# An antibody Fv against a bacterial DUF433 domain-containing protein

The surface this Fv covers on its target, a bacterial DUF433 domain-containing protein, is made mostly of loops, with helices contributing alongside them. One side is rich in arginine, the other is acidic, and a loop bearing tyrosine and proline lies between them. All structures and binding effects described here are computed predictions, and none has been measured.

Target sequence: MPRYAVAVSRITFDPNQLGGRPCIRGMRIRVKDVLELLAAGESEDSILEDYPYLEREDIRACLAFAAAESDHPILRTAS

Starting Fv: VH: QVQLVQSGAEVKKPGSSVKVSCKASGGSFSNSYYHWVRQAPGQGLEWMGGIFPYSGTTDYNQRFKGRVTITADESTSTAYMELSSLRSEDTAVYYCAREDWDGYSGELNIYWGQGTLVTVSS VL: DIVMTQTPLSLSVTPGQPASISCRSSQSLVRPRGRQNLHWYLQKPGQSPQLLIYFGSNRASGVPDRFSGSGSGTDFTLKISRVEAEDVGVYYCMQDRRRPHTFGQGTKLEIK

Predicted starting complex, target first:
């Protein structure tokens, strides 16, 4: 099963939408956009105010997706 | 490209209901937000609510106090607005509008249906 | 609800002359990063509304550069540098910063 199909019902991948970048429930909003707002110190309430189509569970899904993706080994080319 | 075609004009009696359809073509139906906006004769625009078909999430202007029901049918790429308990004040042109906001580029596109005249008369 | 107030409500302009329409909101429409949740629409006679300006100052696709939007917070202006006959219609500002979304009363532009 493809990783994105297993990971999150709220995180979507459509090759015809933003080049297949992870998006939220088919909307033209990237997981990256939400994560950058959080990293800049925006509260969940502020994000939901700015993205009225988002739900609090969507923000949590972005965090869960990022946590799963950050657990990948970092490969090095050896000489 | 993107086109929205609405159902035809209707004449209704007070107390009845009307259901207006908005069929979308071009682009992806489910990945856009669909607004409903009405305009009484000689007056301005009034936002009624909308739906995001992918999730089925709906939003309503509370001025209509639950008289409005907005739905979408993905299989036919059609959004619907039903207004119940009609009054003469509900005589208006009803528009659907599709919002495509690219959260990545920041570009906004709005596409409007041709409008549906609903006349409420006794 | 955020109240949107347009002035003037009616404009009569000689072709080739500029026009300016003000829109004031009862609450700030600015987001923390400066994006303005204020849009301008034109409804030409007998037609559906069409988007002219979004997020305060961005021209929608296909809109001539004689149209410009400016302003911040609660005070916004739509300018037409040289009015043409095709610009006749009713202009609306609209906010989507908060639900319900609300429109101004409209400004009717006519050719003198």
């Amino acid at each position: 099963m493809p990783r994105y199909a297993v990971a999150v019902s709220r995180i979507t991948f459509d090759p015809n939408q933003l080049g297949g970048r992870p998006c939220i429930r088919g909307m033209r909003i990237r997981v990256k956009d939400v994560l950058e707002l959080l990293a800049a110190g925006e509260s969940e309430d502020s994000i939901l105010e700015d993205y009225p189509y988002l739900e609090r569970e969507d923000i949590r899904a972005c965090l869960a997706f990022a946590a799963a993706e950050s657990d990948h080994p970092i490969l090095r080319t050896a000489s | 490209q993107v086109q929205l075609v609405q159902s035809g004009a209707e004449v209704k009696k007070p107390g009845s209901s009307v259901k207006v359809s908005c069929k979308a073509s071009g682009g992806s139906f489910s990945n856009s937000y669909y607004h409903w906006v009405r305009q009484a004769p000689g007056q301005g625009l009034e936002w009624m609510g909308g739906i995001f078909p992918y999730s089925g999430t709906t939003d309503y202007n509370q001025r209509f106090k639950g008289r409005v029901t907005i739905t979408a049918d993905e299989s036919t790429s059609t959004a619907y607005m039903e207004l119940s308990s009609l009054r003469s004040e509900d005589t208006a042109v009803y528009y659907c509008a599709r919002e495509d906001w690219d959260g990545y580029s920041g570009e906004l596109n709005i596409y409007w249906g041709q409008g549906t005249l609903v006349t409420v008369s006794s | 609800d955020i109240v949107m107030t347009q002035t003037p409500l009616s404009l009569s302009v000689t072709p080739g002359q500029p026009a300016s329409i003000s829109c004031r909101s009862s609450q700030s429409l600015v987001r923390p990063r400066g994006r303005q949740n204020l849009h301008w629409y034109l409804q030409k006679p007998g037609q559906s509304p069409q988007l002219l300006i979004y997020f305060g100052s961005n021209r929608a696709s296909g809109v001539p550069d004689r149209f410009s939007g400016s302003g911040s917070g609660t005070d916004f202006t739509l300018k037409i540098s040289r009015v043409e006959a095709e610009d006749v219609g009713v202009y609306y500002c609209m906010q989507d910063r908060r639900r319900p979304h609300t429109f101004g009363q409209g400004t009717k532009l006519e050719i003198k």

Binder residues are marked HC for the heavy chain or LC for the light chain and numbered sequentially along each chain; unmarked residues belong to the target. At the start, HC N31, HC F52, HC Y54 and HC S55 gather around the loop from R25 to M27. CDR-H3 reaches from L18 and R30 to Y51 and Y53, while light-chain arginines meet E49 and D50. Each design is made from, and compared with, the best one so far, called the reference.

## CDR-H2 and the target's loops

HC F52V is predicted to strengthen binding greatly. The phenylalanine lies against G26 and M27, whereas the valine, in a shifted pose, meets P52 and Y53. HC N31 gains a hydrogen bond to R25 and contact with M27, and HC Y33 reaches P52. The smaller side chain probably lets the heavy chain settle differently, so the effect spreads beyond one position. This design becomes the reference.

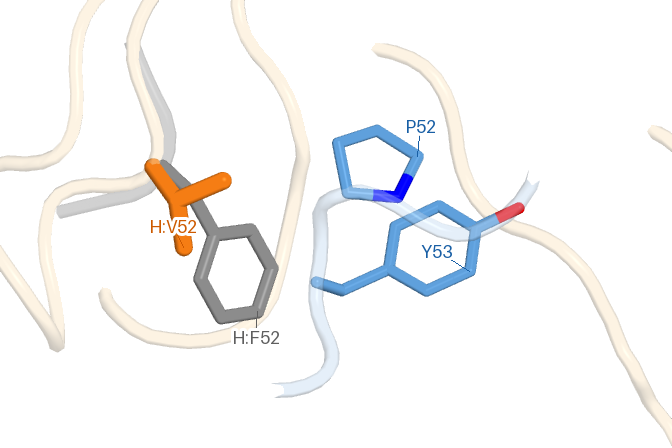
HC F52V beside target P52 and Y53, with the old binder laid onto the new pose, the old side chain gray, the new one orange and target residues blue. Only one of the repeated predictions is pictured each time, with dashes for its possible hydrogen bonds; some don't hold up in repeat predictions, and the text doesn't count them.

## The arginine loop and the acidic edge

HC D102L + LC P32N comes out behind in the prediction. Leucine gives up the aspartate's salt bridge to R28, and the neighbouring backbone hydrogen bond from HC G103 to R28 also disappears. LC P32 rests against E42, while asparagine only grazes E42 and S46, and the light-chain salt bridges rearrange. Losing the hold on R28 is a plausible cause, though the mutations cannot be separated.

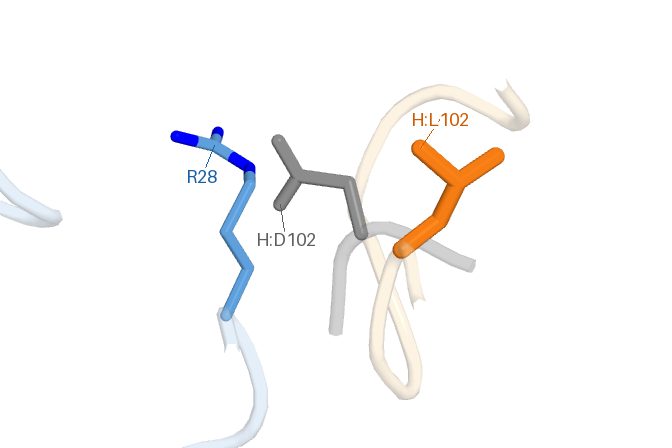
HC D102L next to target R28.

HC N31D + LC R33L is predicted to bind worse. HC N31 donates hydrogen bonds to R25, including its backbone; aspartate forms a salt bridge instead, but has no amide to offer a backbone carbonyl. Leucine at LC 33 keeps the contact with A40 and loses the salt bridge to E36. Either exchange could be costly, and the reference stays.

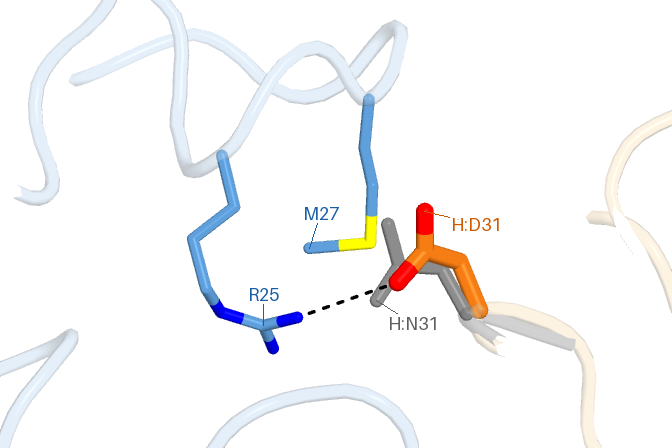
HC N31D with target R25 and M27.

HC T57K + LC R98N is predicted to be beneficial. Neither residue at HC 57 makes a lasting target contact, and asparagine at LC 98 gives up a salt bridge to E49. The gains lie elsewhere: LC R35 pairs with D50, LC R31 bonds to the backbone of S46, and HC Y104 reaches R21. The benefit may therefore be indirect. Both mutations pass into the new reference.

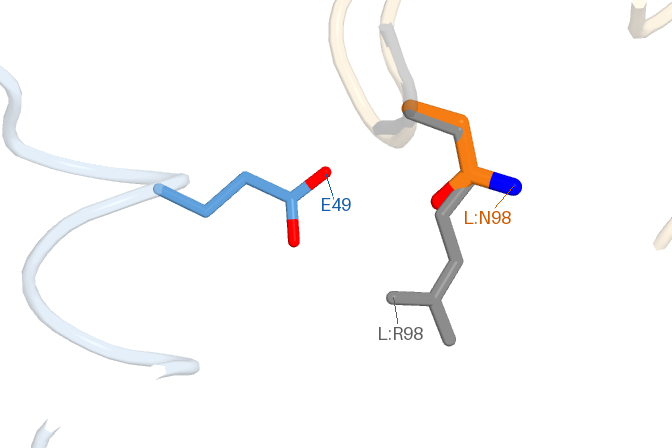
LC R98N near target E49.

HC Y54M + LC N98R is predicted to weaken binding. The tyrosine lies against R25 and E55, but methionine only brushes R25, and HC N31 loses its bond to the R25 backbone. Arginine at LC 98 restores the E49 salt bridge, yet an added ion pair is evidently no guarantee of a better design. Neither mutation is kept.

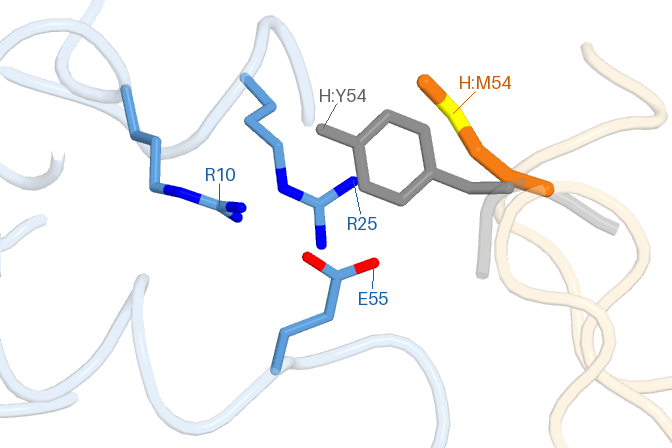
HC Y54M among target R10, R25 and E55.

LC R31Y is neutral in the prediction. The arginine forms salt bridges with E42 and D50 and hydrogen bonds with S46. Tyrosine lies against the same acids, bonds to D50 and retains a bond to the S46 backbone. A long polar aromatic seems able to stand in for the charge here, although the reference keeps its arginine.

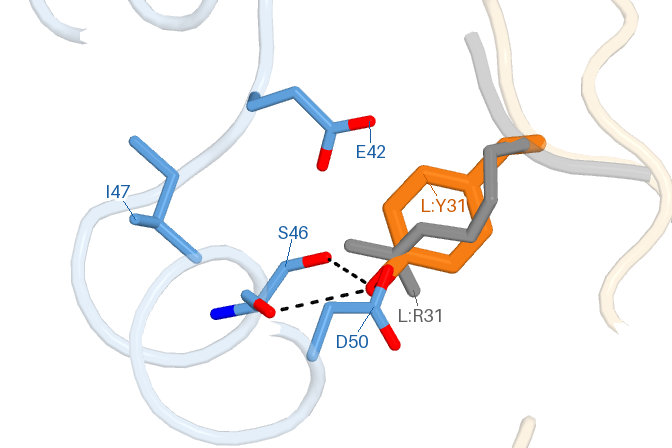
LC R31Y with target E42, S46, I47 and D50.

## Aromatic contacts of the heavy chain

HC E99Y is predicted to be harmful. Glutamate accepts a hydrogen bond from Y53, and tyrosine replaces it with simple packing while HC Y33 loses contact with Y53. The bulky ring may crowd a spot better served by a polar acceptor.

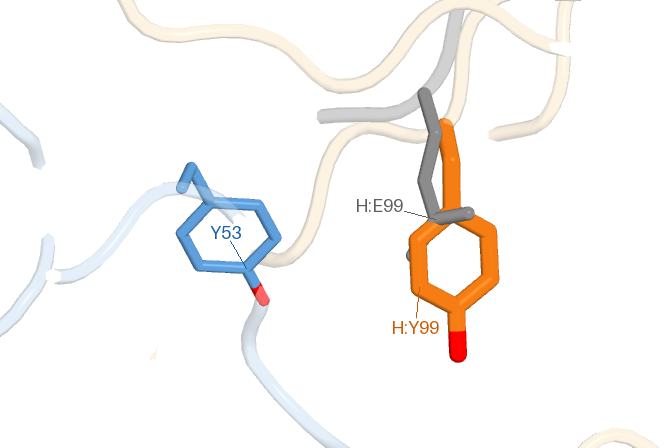
HC E99Y beside target Y53.

With HC Y54H, predicted binding is about unchanged, and the reference stands. Histidine makes only glancing contact with R25 and E55, where tyrosine sits more closely. Close packing here thus appears dispensable, so its loss alone is unlikely to explain the earlier result for HC Y54M + LC N98R.

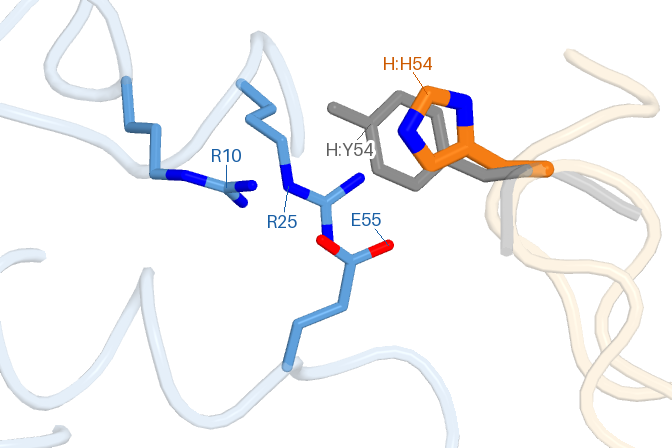
HC Y54H among target R10, R25 and E55.

HC N31Y + HC Y104D comes out far behind in the prediction. Tyrosine at HC 31 keeps contact with M27 but forfeits the hydrogen bonding to R25. Aspartate at HC 104 still touches L18 and turns the ring's packing against R21 and R30 into salt bridges. Meanwhile HC Y33 and HC W101 lose Y53, and HC Y54 loses E55. The matched charges apparently do not offset this wider loosening, whichever mutation causes it.

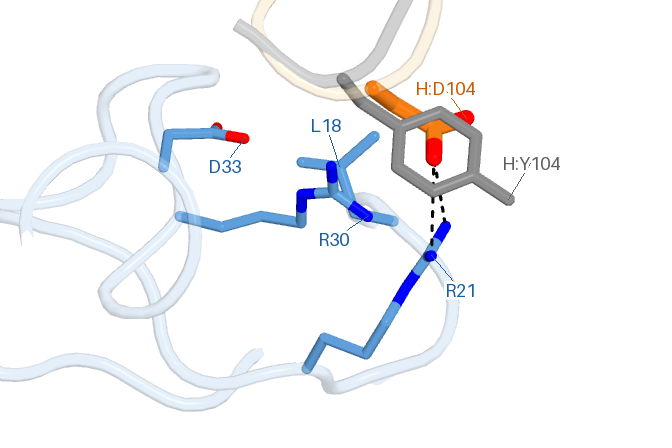
HC Y104D with target L18, R21, R30 and D33.

HC W101F is predicted to be harmless. Phenylalanine no longer reaches I29 but stays against Y51 and Y53, suggesting that those tyrosines are the partners that matter and that a smaller ring suffices. Tryptophan remains in the reference.

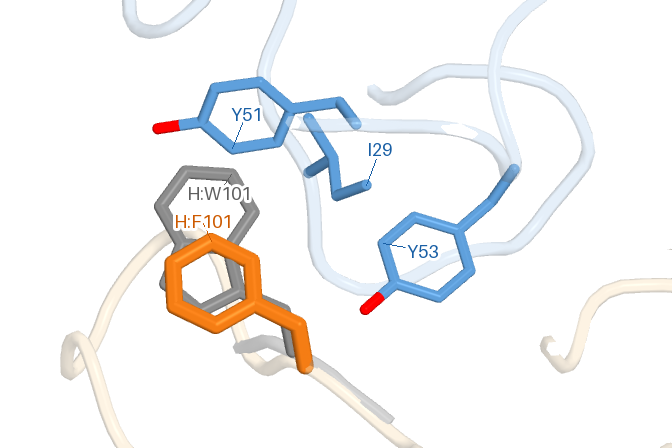
HC W101F near target I29, Y51 and Y53.

HC Y33R + HC Y104W is predicted to be strongly deleterious. Arginine at HC 33 still meets P52 and Y53, but HC V52 loses both. Tryptophan at HC 104 retains L18 and R30, drops R21 and adds a backbone hydrogen bond with R28. Other polar contacts appear too, so displacement of the valine from its patch is a reasonable suspect, though neither mutation is tested alone.

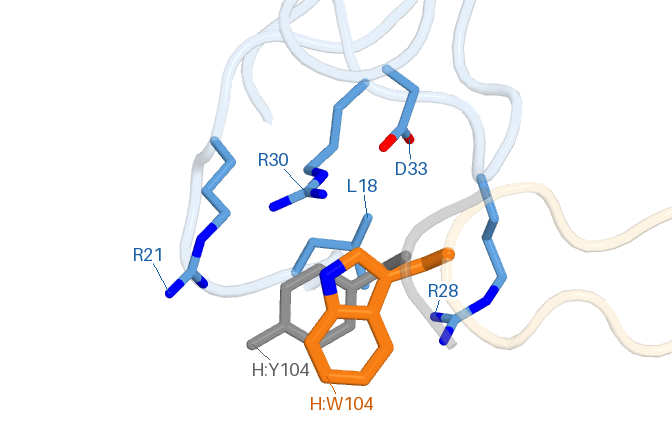
HC Y104W with target L18, R21, R28, R30 and D33.

## The tip of CDR-H3 at R28

HC D102E is predicted to bind worse. Glutamate preserves both the packing and the salt bridge with R28, so the direct contacts do not explain the result. Nearby, HC Y104 leaves R21 and gains a backbone hydrogen bond to D33, hinting that the extra methylene nudges the loop.

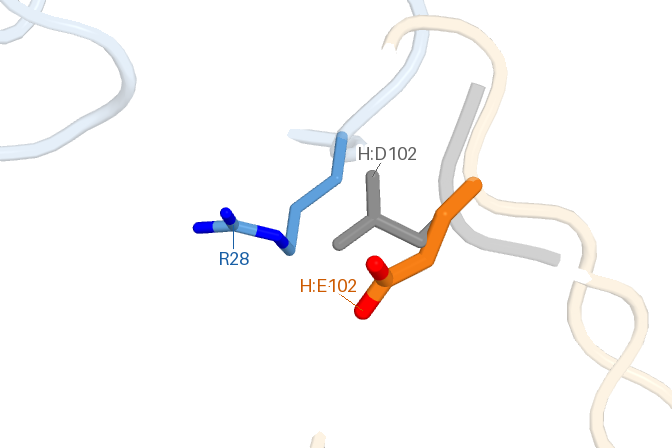
HC D102E next to target R28.

HC W101Y + HC G103A comes out level in the prediction. Tyrosine, like phenylalanine, keeps Y51 and Y53 and loses I29. Alanine preserves the backbone bond with R28 and brings its methyl group against I29 and D33, while HC Y104 loses R21 and LC R35 loses its packing against Y51. Gains and losses may cancel, and the pair is not carried forward.

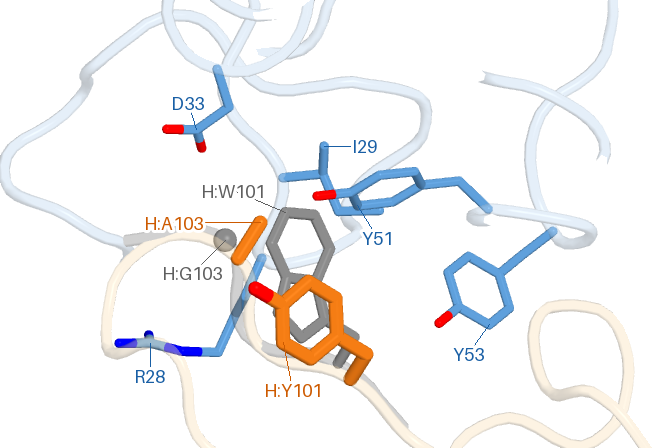
HC W101Y + HC G103A with target R28, I29, D33, Y51 and Y53.

## The light-chain loops and the heavy-chain flank

HC S32Y + LC D96S comes out ahead in the prediction. HC 32 has no persistent target contact before or after, and either residue at LC 96 only skims D50. LC R31 exchanges its E42 salt bridge for one with E49 and loses its bond to the S46 backbone, while lying against E42 and S46; HC Y33 loses Y53. Removing a negative charge near the acidic patch could ease repulsion, but the contacts give no clear explanation. The pair joins the reference.

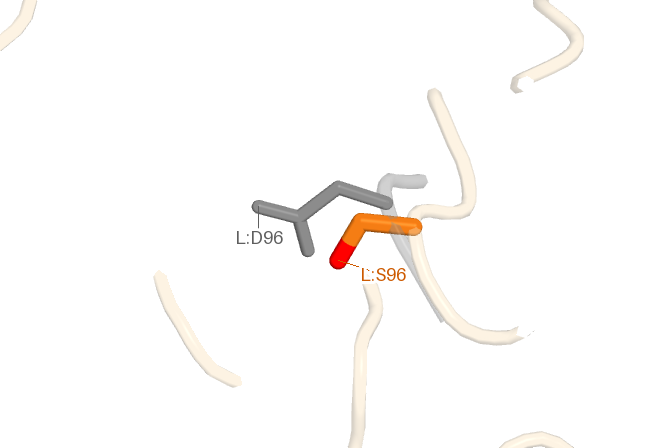
LC D96S, with no target residue close enough to be drawn.

HC Y104E + LC P32L is predicted to weaken binding. Glutamate keeps contact with L18 and R30 and adds a salt bridge to R21. Leucine still meets E42 but loses the proline's contact with G41, and LC R31 rearranges around S46. Once again an acid at HC 104 pairs with arginine without a net benefit, though the cost could equally come from replacing the rigid proline.

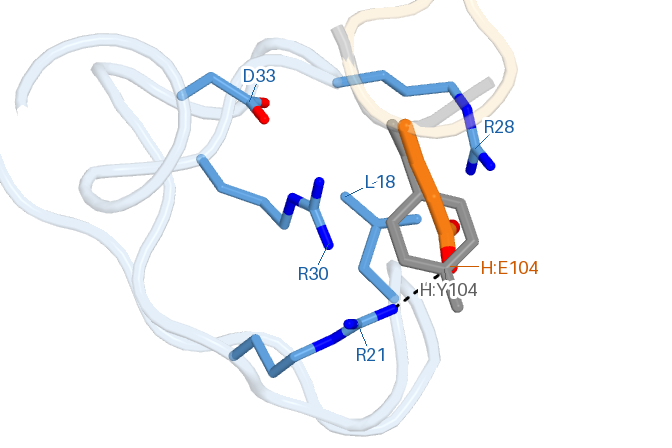
HC Y104E with target L18, R21, R28, R30 and D33.

LC R31K + LC R33Y is predicted to be neutral. Lysine maintains the salt bridges to E49 and D50 and bonds to S46. In this reference LC R33 pairs with E42 and D50 and contacts L37 and Y51; tyrosine instead lies along A40, G41 and E42, bonding to the G41 backbone. The new contacts seem to compensate for the lost ones, and the reference is unchanged.

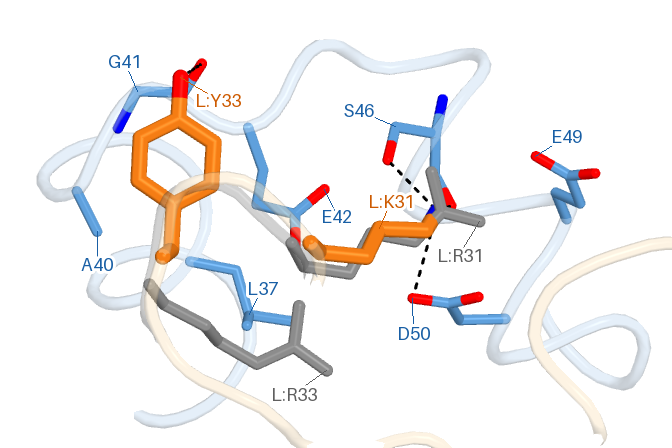
LC R31K + LC R33Y with target L37, A40, G41, E42, S46, E49 and D50.

HC N31D + LC P32I is predicted to bind much worse. Aspartate again trades hydrogen bonding to R25 for a salt bridge, and isoleucine, like leucine, keeps E42 but loses G41. Both changes echo earlier designs that fall behind, although their shares of this loss are unknown.

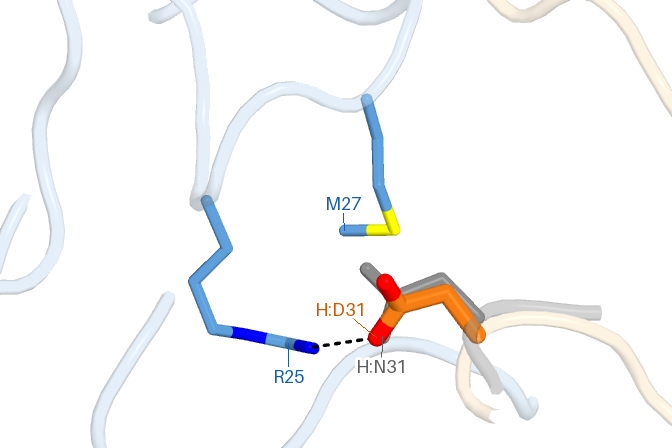
HC N31D beside target R25 and M27.

## The interface as a whole

The best design carries HC S32Y + HC F52V + HC T57K + LC D96S + LC R98N. It is predicted to bind far better than the starting Fv, and its interface is modelled with confidence.

Final Fv: VH: QVQLVQSGAEVKKPGSSVKVSCKASGGSFSNYYYHWVRQAPGQGLEWMGGIVPYSGKTDYNQRFKGRVTITADESTSTAYMELSSLRSEDTAVYYCAREDWDGYSGELNIYWGQGTLVTVSS VL: DIVMTQTPLSLSVTPGQPASISCRSSQSLVRPRGRQNLHWYLQKPGQSPQLLIYFGSNRASGVPDRFSGSGSGTDFTLKISRVEAEDVGVYYCMQSRNRPHTFGQGTKLEIK

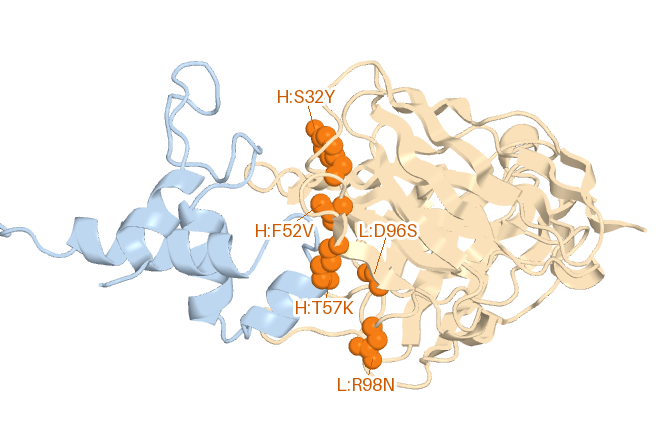
The whole final complex, with the target pale blue, the binder pale orange and side chains that differ from the start as orange spheres.

At the central loop, the predictions favor a compact hydrophobic residue at HC 52 against P52 and Y53; valine in place of phenylalanine is the only gain traced to a single mutation. They also favor glutamate over tyrosine at HC 99, where it bonds to Y53. Tryptophan, phenylalanine and tyrosine all appear to serve at HC 101 against Y51 and Y53.

Along the arginine-rich side, they favor aspartate over the longer glutamate at HC 102, with glycine or alanine at HC 103 bonding to the R28 backbone. Asparagine at HC 31 and tyrosine at HC 104 look worth retaining, as do HC Y33 and LC P32 elsewhere, but that evidence comes entirely from paired mutations.

At the acidic edge, the predictions favor long side chains that donate hydrogen bonds at LC 31 and LC 33, whether basic or tyrosine, and the best design has small neutral residues at LC 96 and LC 98. They argue against adding charge merely because an opposite charge is nearby: designs that gain a salt bridge while losing backbone hydrogen bonds or close packing often come out behind.